The starting design was a 74-residue minibinder modelled against a DUF4189 domain-containing protein from Bradyrhizobium. Its C-terminal strand paired with a target strand, while its second and third helices lay against a target helix and the loop leading into it.

Target sequence: MRKLIIGVLALFISNTTAFAGSGAIAYSKADDVVGVSHGCRSQKHAKRWALLDCRRKGGSDCQIEAYESNACAAVAIGNGRRLGRGWWSHPLREFEEELSQQGALAGCNETGDEDCKLRAWVCH

Starting design: MAKISDKDAEKGAKLLQKIIDKNDGDEKAIKKELKKYLKKNKNKSPTFNIALFLALAIVFTGDDDLKFRWSYRD

Co-folded model of the target and the binder:
């Protein structure tokens, strides 16, 4: 029986995550809680799951702050709970994670908050 | 939306030129050193770090169709 071939095909189908490349980041300012989703087939689904994750963690006023498909998005938050968001897709795709994070930190610093820290990022 | 200052852009270009010269123009070596720099300096000046990498993009890809953004919320 060729069960190994079927297993490899199932792994191959599962490895098509390049199609399911949406994620989102939600934040509750009131509770300082972050929700994240990844591996979603659409941005709408990603936003929905990120809000649910944020609420499950105790967030009372969760809002979508960043989302992406086929890119990287990041959020950084300061001591006043103000936030920066970064998004990077092109060029330099091999640096998109780091550069989305730098964008989030830059945005957070623009708020005037101190102690800006990366809280979440997601890439596809 | 925040903008990169001319001063950060100039400093970024100068540092990039130093790294290019150090590595004899080897793009892979240059990118590896810049990734290390970014990890070491992650919190030091995000706008300068972005300026450095934009200079890299312009010099090595010639691509000015840039797909990135950042913003903030109070």
């Amino acid at each position: 029986m060729r069960k190994l071939i079927i297993g490899v095909l199932a792994l191959f189908i599962s490895n098509t995550t390049a199609f399911a490349g949406s994620g989102a980041i939600a934040y509750s300012k009131a509770d300082d809680v972050v929700g994240v989703s990844h591996g979603c087939r659409s941005q709408k689904h990603a936003k929905r799951w990120a809000l649910l994750d944020c609420r499950r963690k105790g967030g009372s006023d969760c809002q979508i702050e960043a989302y992406e498909s086929n890119a990287c998005a990041a959020v950084a938050i300061g001591n006043g709970r103000r936030l920066g968001r970064g998004w990077w897709s092109h060029p330099l795709r091999e640096f998109e994670e780091e550069l989305s994070q730098q964008g989030a930190l830059a945005g957070c610093n623009e708020t005037g908050d101190e102690d800006c820290k990366l809280r979440a990022w997601v890439c596809h | 939306m925040a903008k990169i200052s001319d001063k950060d852009a100039e400093k970024g270009a100068k540092l990039l030129q130093k790294i290019i010269d150090k590595n004899d123009g080897d793009e892979k070596a240059i990118k590896k050193e810049l990734k290390k720099y970014l990890k070491k300096n992650k919190n030091k000046s995000p706008t300068f770090n972005i300026a450095l990498f934009l200079a890299l993009a312009i010099v090595f890809t010639g691509d000015d169709d840039l797909k990135f953004r950042w913003s903030y919320r109070d």

All structures and binding changes described here were predicted by computer, and none was measured experimentally. Each variant was built from and compared with the reference, the best design up to that point.

The first variant had valine in place of Phe68 and tryptophan in place of Arg69, both in the binder's strand. Phe68 had rested on target Trp88, and Arg69 had lain against target Trp87 and paired with its backbone. The variant ranked lower. Both new residues kept those partners, but binder Lys67 lost its backbone hydrogen bond to target Ser89 and its contact with Trp87, and binder Phe53 left target Leu92. The strand may have loosened, though neither mutation could be blamed alone.

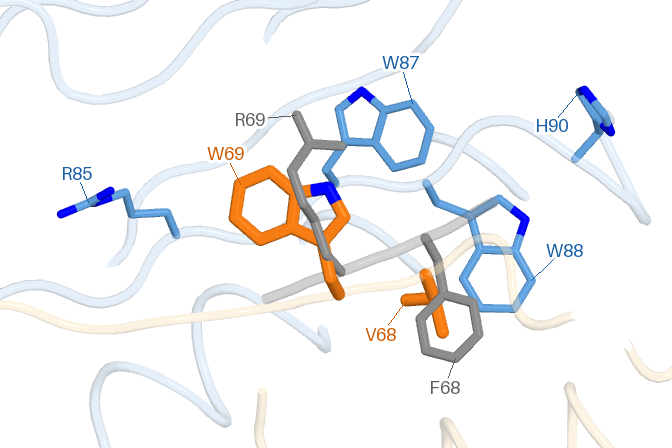
Valine in place of Phe68 and tryptophan in place of Arg69 near target Trp87 and Trp88, with old side chains gray, new ones orange and target residues blue. Dashes in these pictures mark polar contacts in a single prediction; a bond that most other predictions lack is treated as absent in the text.

Leucine in place of Phe68 changed only the side chain facing target Trp88. Computed binding went down sharply. The model could not place the binder reliably, so there were no new contacts to read. Leucine is hydrophobic too, which suggested that the site depended on the shape of the phenyl ring.

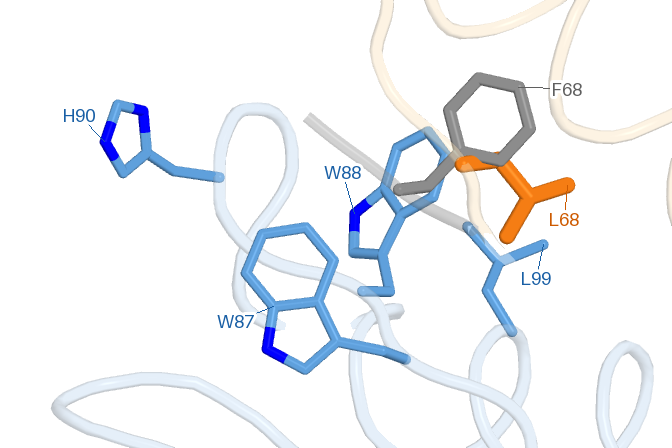
Leucine in place of Phe68, with target Trp87, Trp88, His90 and Leu99.

In the binder's third helix, arginine was put in place of Ile50, which had leaned on target Gln102. This variant was far less likely to bind, by the model, and had no dependable pose. A long, charged side chain probably had little room so close to the target helix.

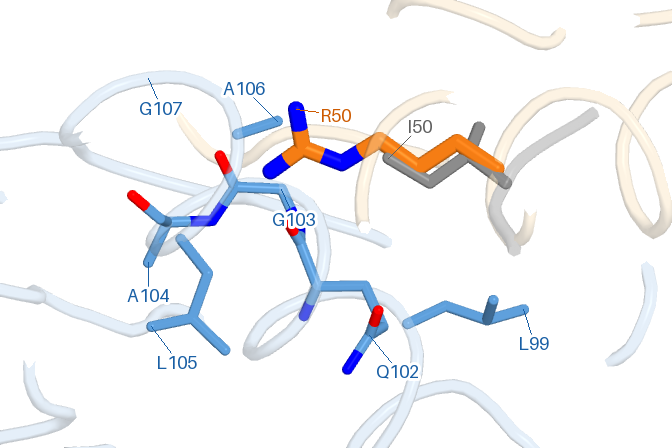
Arginine in place of Ile50, overlaid on the reference pose near target Gln102, Gly103 and Ala106.

Next came histidine in place of Leu38, a second-helix residue that had touched target Glu98 and Gln102. The result ranked much lower, and the binder's position became uncertain. A rigid, polar ring may have been unable to reproduce leucine's packing against those side chains.

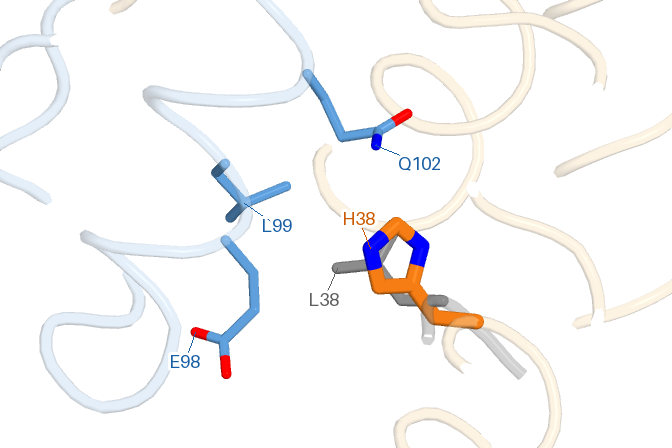
Histidine in place of Leu38, overlaid on the reference pose beside target Glu98, Leu99 and Gln102.

Threonine in place of Ile50 was combined with tryptophan in place of Phe68, altering the residues that had met target Gln102 and Trp88, respectively. The variant was expected to be a much weaker binder, and no reliable complex emerged. Threonine offers less hydrophobic surface and tryptophan needs more room, so either could have spoiled the fit.

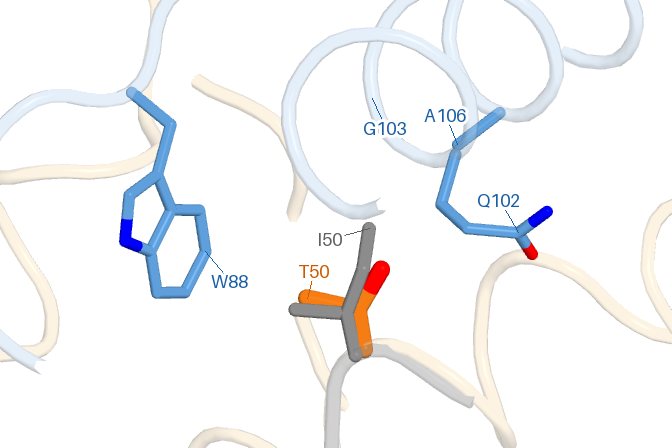
Threonine in place of Ile50, overlaid on the reference pose with target Trp88, Gln102, Gly103 and Ala106.

Another variant carried phenylalanine in place of Ala57, whose methyl group on the third helix had sat against target Pro91 and Leu92. Computed binding fell steeply, leaving the docking unresolved. The helix probably approached this target loop too closely to admit a ring.

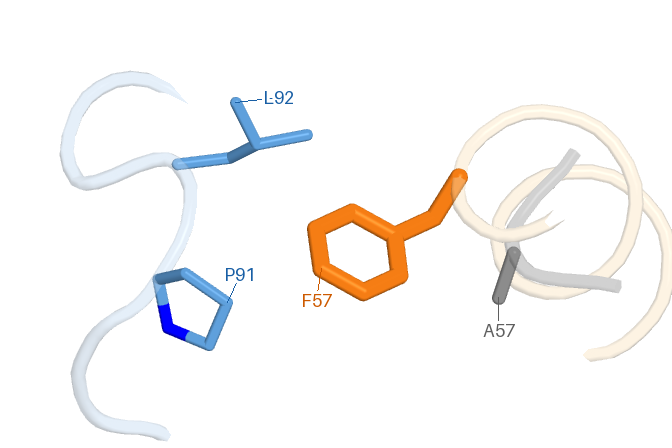
Phenylalanine in place of Ala57, beside target Pro91 and Leu92.

Near the end of the binder's strand, leucine went in place of Arg73. The arginine had formed a salt bridge with target Glu65, paired with the backbone of target Leu83, and touched both Leu83 and the like-charged Arg85. The variant ranked far lower. Leucine retained only the Arg85 contact, and binder Lys67 lost its backbone bonds to target Ser89 and His90. New contacts from the binder's N-terminus to target Ala106 and Glu110 did not compensate. The salt bridge may have helped anchor the whole strand.

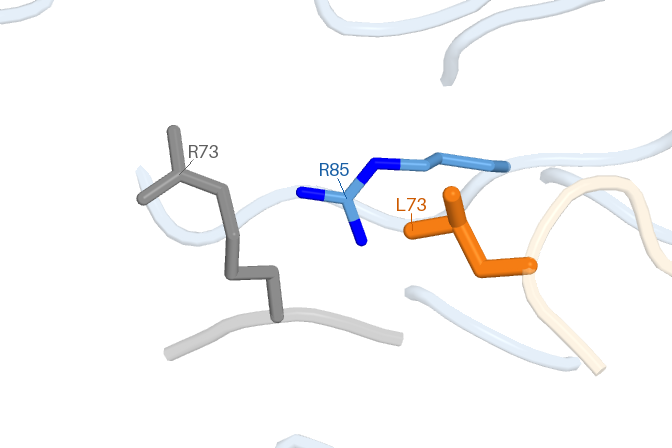
Leucine in place of Arg73 near target Arg85, with the reference binder overlaid on the new pose.

Tryptophan in place of Phe53 enlarged a third-helix ring that had nestled among target Leu92, Phe95 and Leu99. By the model, binding became much less likely, and no trustworthy arrangement was found. This hydrophobic patch apparently fitted phenylalanine too closely to take the larger indole.

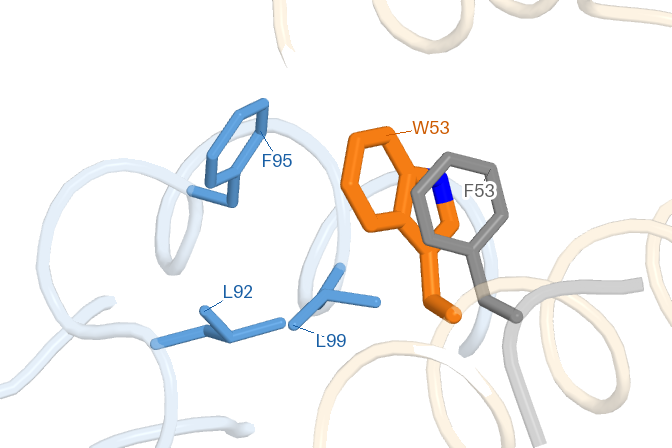
Tryptophan in place of Phe53, among target Leu92, Phe95 and Leu99.

Near the start of the same helix, histidine was tried in place of Thr47, which had only grazed target Ala106. Computed binding went up, and this variant replaced the starting design as the reference. His47 lay against target Ala106 and Glu110 and hydrogen-bonded to the glutamate, as binder Trp70 now did too. The longer side chain seemed to fill unused space while bringing a donor within reach of the carboxylate.

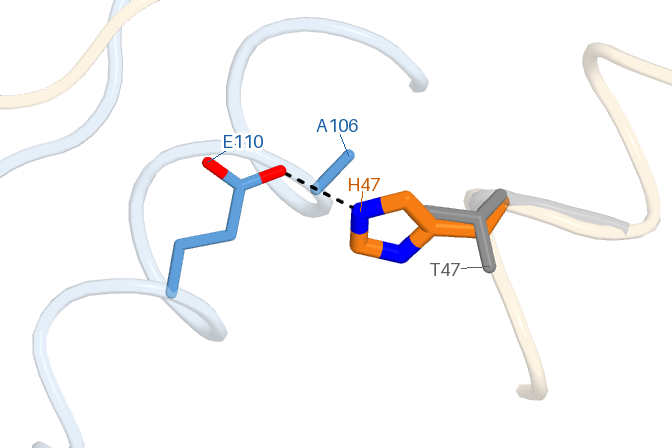
Histidine in place of Thr47, with target Ala106 and Glu110.

With His47 retained, lysine was put in place of Pro46, which had contacted Gln102, Leu105 and Ala106 on the target helix. The variant ranked well below the reference and could not be docked with confidence. Proline's compact ring probably both shaped the start of the binder helix and packed in a way that flexible lysine could not.

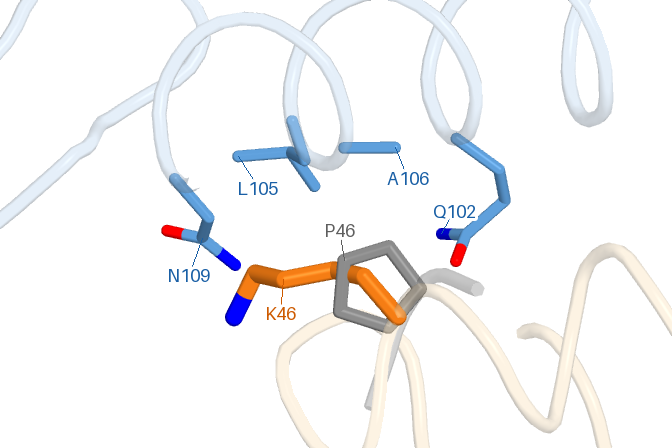
Lysine in place of Pro46, overlaid on the reference pose near target Gln102, Leu105, Ala106 and Asn109.

At the binder's C-terminus, glutamate in place of Asp74 lengthened a residue that had rested against target Arg82. The model predicted a much weaker binder. Glu74 gave up that contact and made a hydrogen bond involving backbone with target Lys29, while the salt bridge to target Glu98 passed from binder Lys35 to Lys42. Since charge was unchanged, length presumably mattered, but these shifts did not readily explain so large a drop.

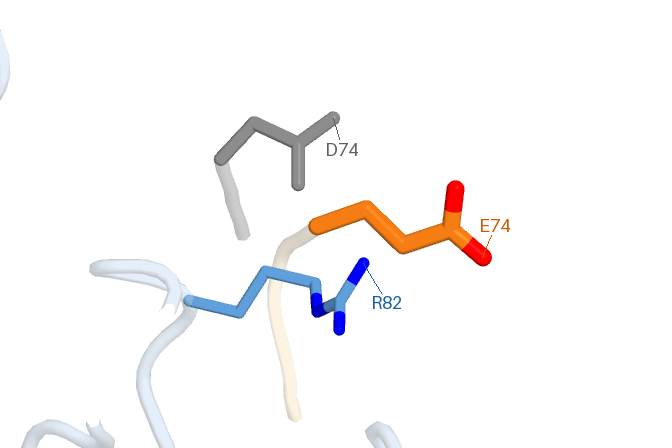
Glutamate in place of Asp74, beside target Arg82.

The next variant had histidine in place of Tyr72, a strand residue that had covered target Gly107, Glu110 and Thr111. It ranked higher and became the reference, with His47 still present. His72 kept all three contacts and added a hydrogen bond to Glu110. The shorter ring probably positioned its donor better for that carboxylate.

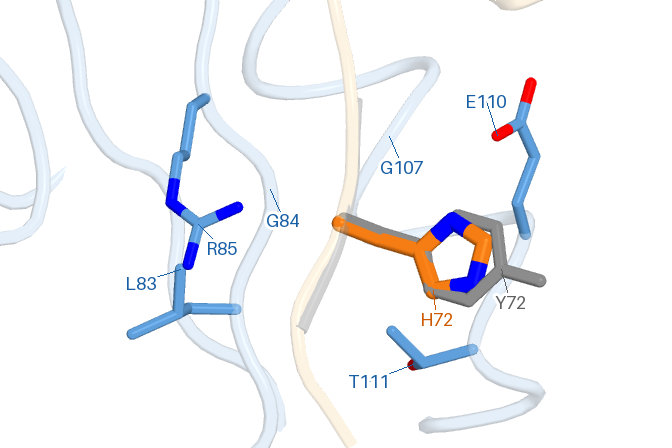
Histidine in place of Tyr72, near target Gly107, Glu110 and Thr111.

Glutamine in place of Lys42 was then paired with aspartate in place of Ser71. Lys42, in a binder loop, had made a backbone hydrogen bond with target Gln102, while Ser71 had paired with the backbone of target Arg85 and formed a further hydrogen bond to it. The variant was more likely to bind, by the model, and both mutations were carried forward. The backbone bonds persisted, and Asp71 formed a salt bridge with Arg85 and touched target Trp87. Binder Lys67 and Arg73 shed some packing, though Lys67 gained a bond to target Ser89. The new charge pair was a plausible cause, but neither mutation was tested alone.

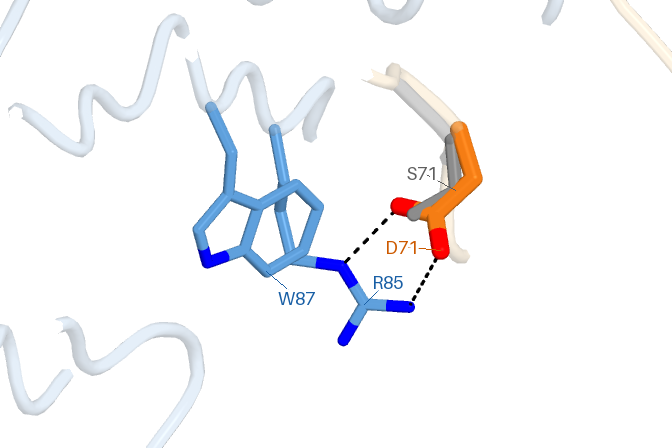
Aspartate in place of Ser71, with target Arg85 and Trp87.

In the second helix, isoleucine went in place of Lys31, which had lain against target Glu94 and Phe95 and formed a salt bridge with the former. Computed binding dropped a long way. Ile31 touched only Phe95, although binder Leu34 now reached that ring and binder Lys35 bonded to the Glu94 backbone. Losing the charge pair probably outweighed those additions.

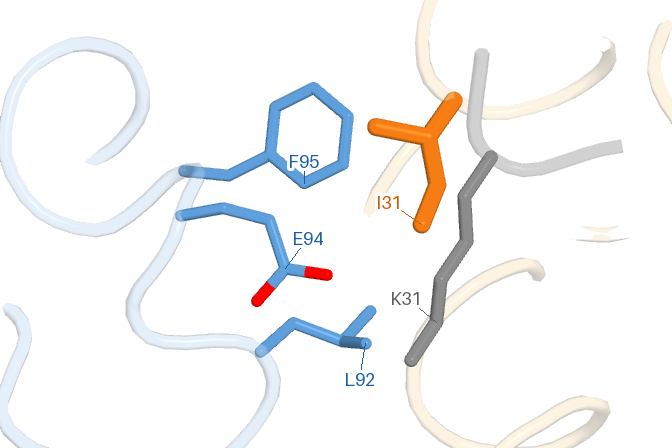
Isoleucine in place of Lys31, near target Leu92, Glu94 and Phe95.

Serine in place of Asp65 altered a binder loop residue that had merely brushed target His90. This variant ranked lower. Ser65 made only glancing contact with target His90 and Pro91, so the contacts offered no clear explanation.

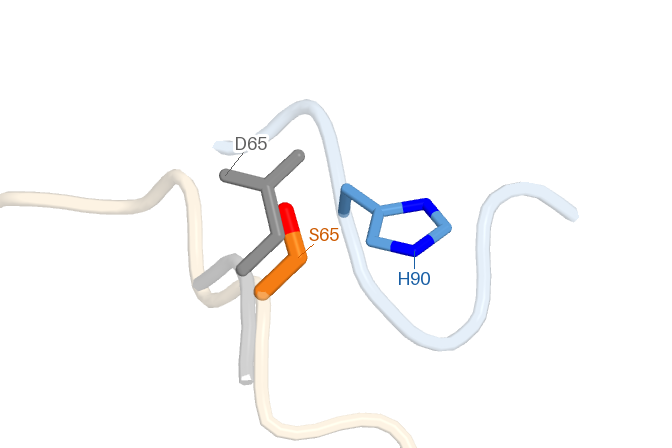
Serine in place of Asp65, beside target His90.

A further variant put tryptophan in place of both Lys35 and Asn49. Lys35, in the second helix, had touched target Phe95, and Asn49, in the third, had sat against target Gln102 and hydrogen-bonded to it. The variant was expected to bind far more weakly, and its placement was uncertain. Two bulky rings may have crowded the interface, or the asparagine's bond may have been missed, but the effects could not be separated.

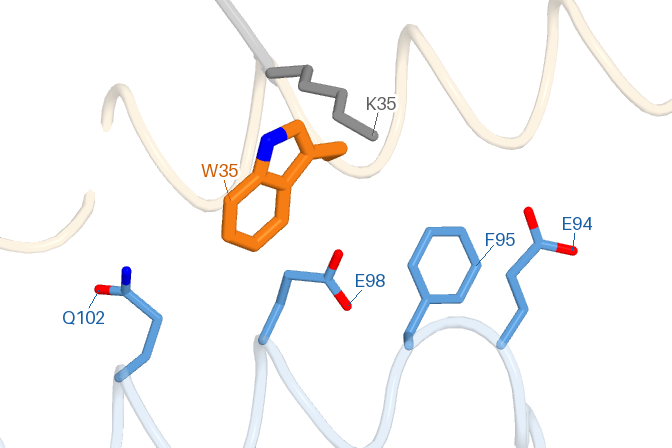
Tryptophan in place of Lys35, with target Glu94, Phe95, Glu98 and Gln102.

The best design overall had glutamine in place of Lys42, histidine in place of both Thr47 and Tyr72, and aspartate in place of Ser71. It ranked far higher than the starting design, and its interface was predicted with confidence.

Final design: MAKISDKDAEKGAKLLQKIIDKNDGDEKAIKKELKKYLKKNQNKSPHFNIALFLALAIVFTGDDDLKFRWDHRD

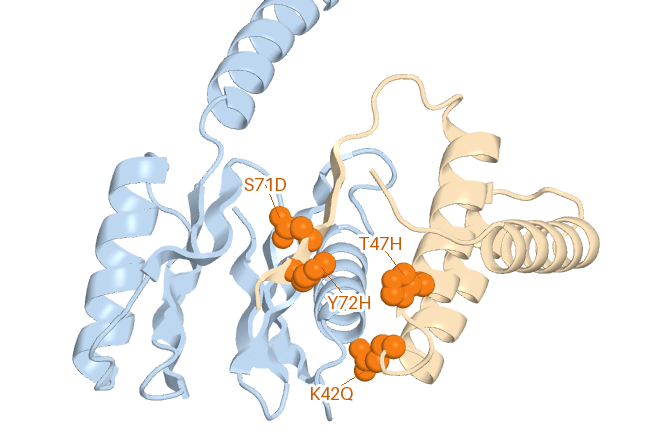
The whole final complex, with the target pale blue, the binder pale orange and the side chains that differ from the start as orange spheres.

Against this target, the predictions favored a binder strand paired along target Leu83 to His90, supported by closely fitted hydrophobic side chains. On the binder, these were Phe68 against target Trp88, Phe53 in the patch of target Leu92, Phe95 and Leu99, a small Ala57 by target Pro91, and Leu38, Pro46 and Ile50 around target Gln102. Every variant that resized these residues or made them more polar ranked lower, even with substitutions that looked conservative.

Around that core, the model preferred complementary polar groups: binder histidines at 47 and 72 for target Glu110, binder Lys31 for target Glu94, and binder Arg73 for target Glu65. It also favored the shorter acid at binder position 74 and, at least alongside Gln42, an aspartate at 71 facing target Arg85. The changes to avoid, by these predictions, were adding bulk where packing was already close and trading a salt bridge for a hydrophobic side chain.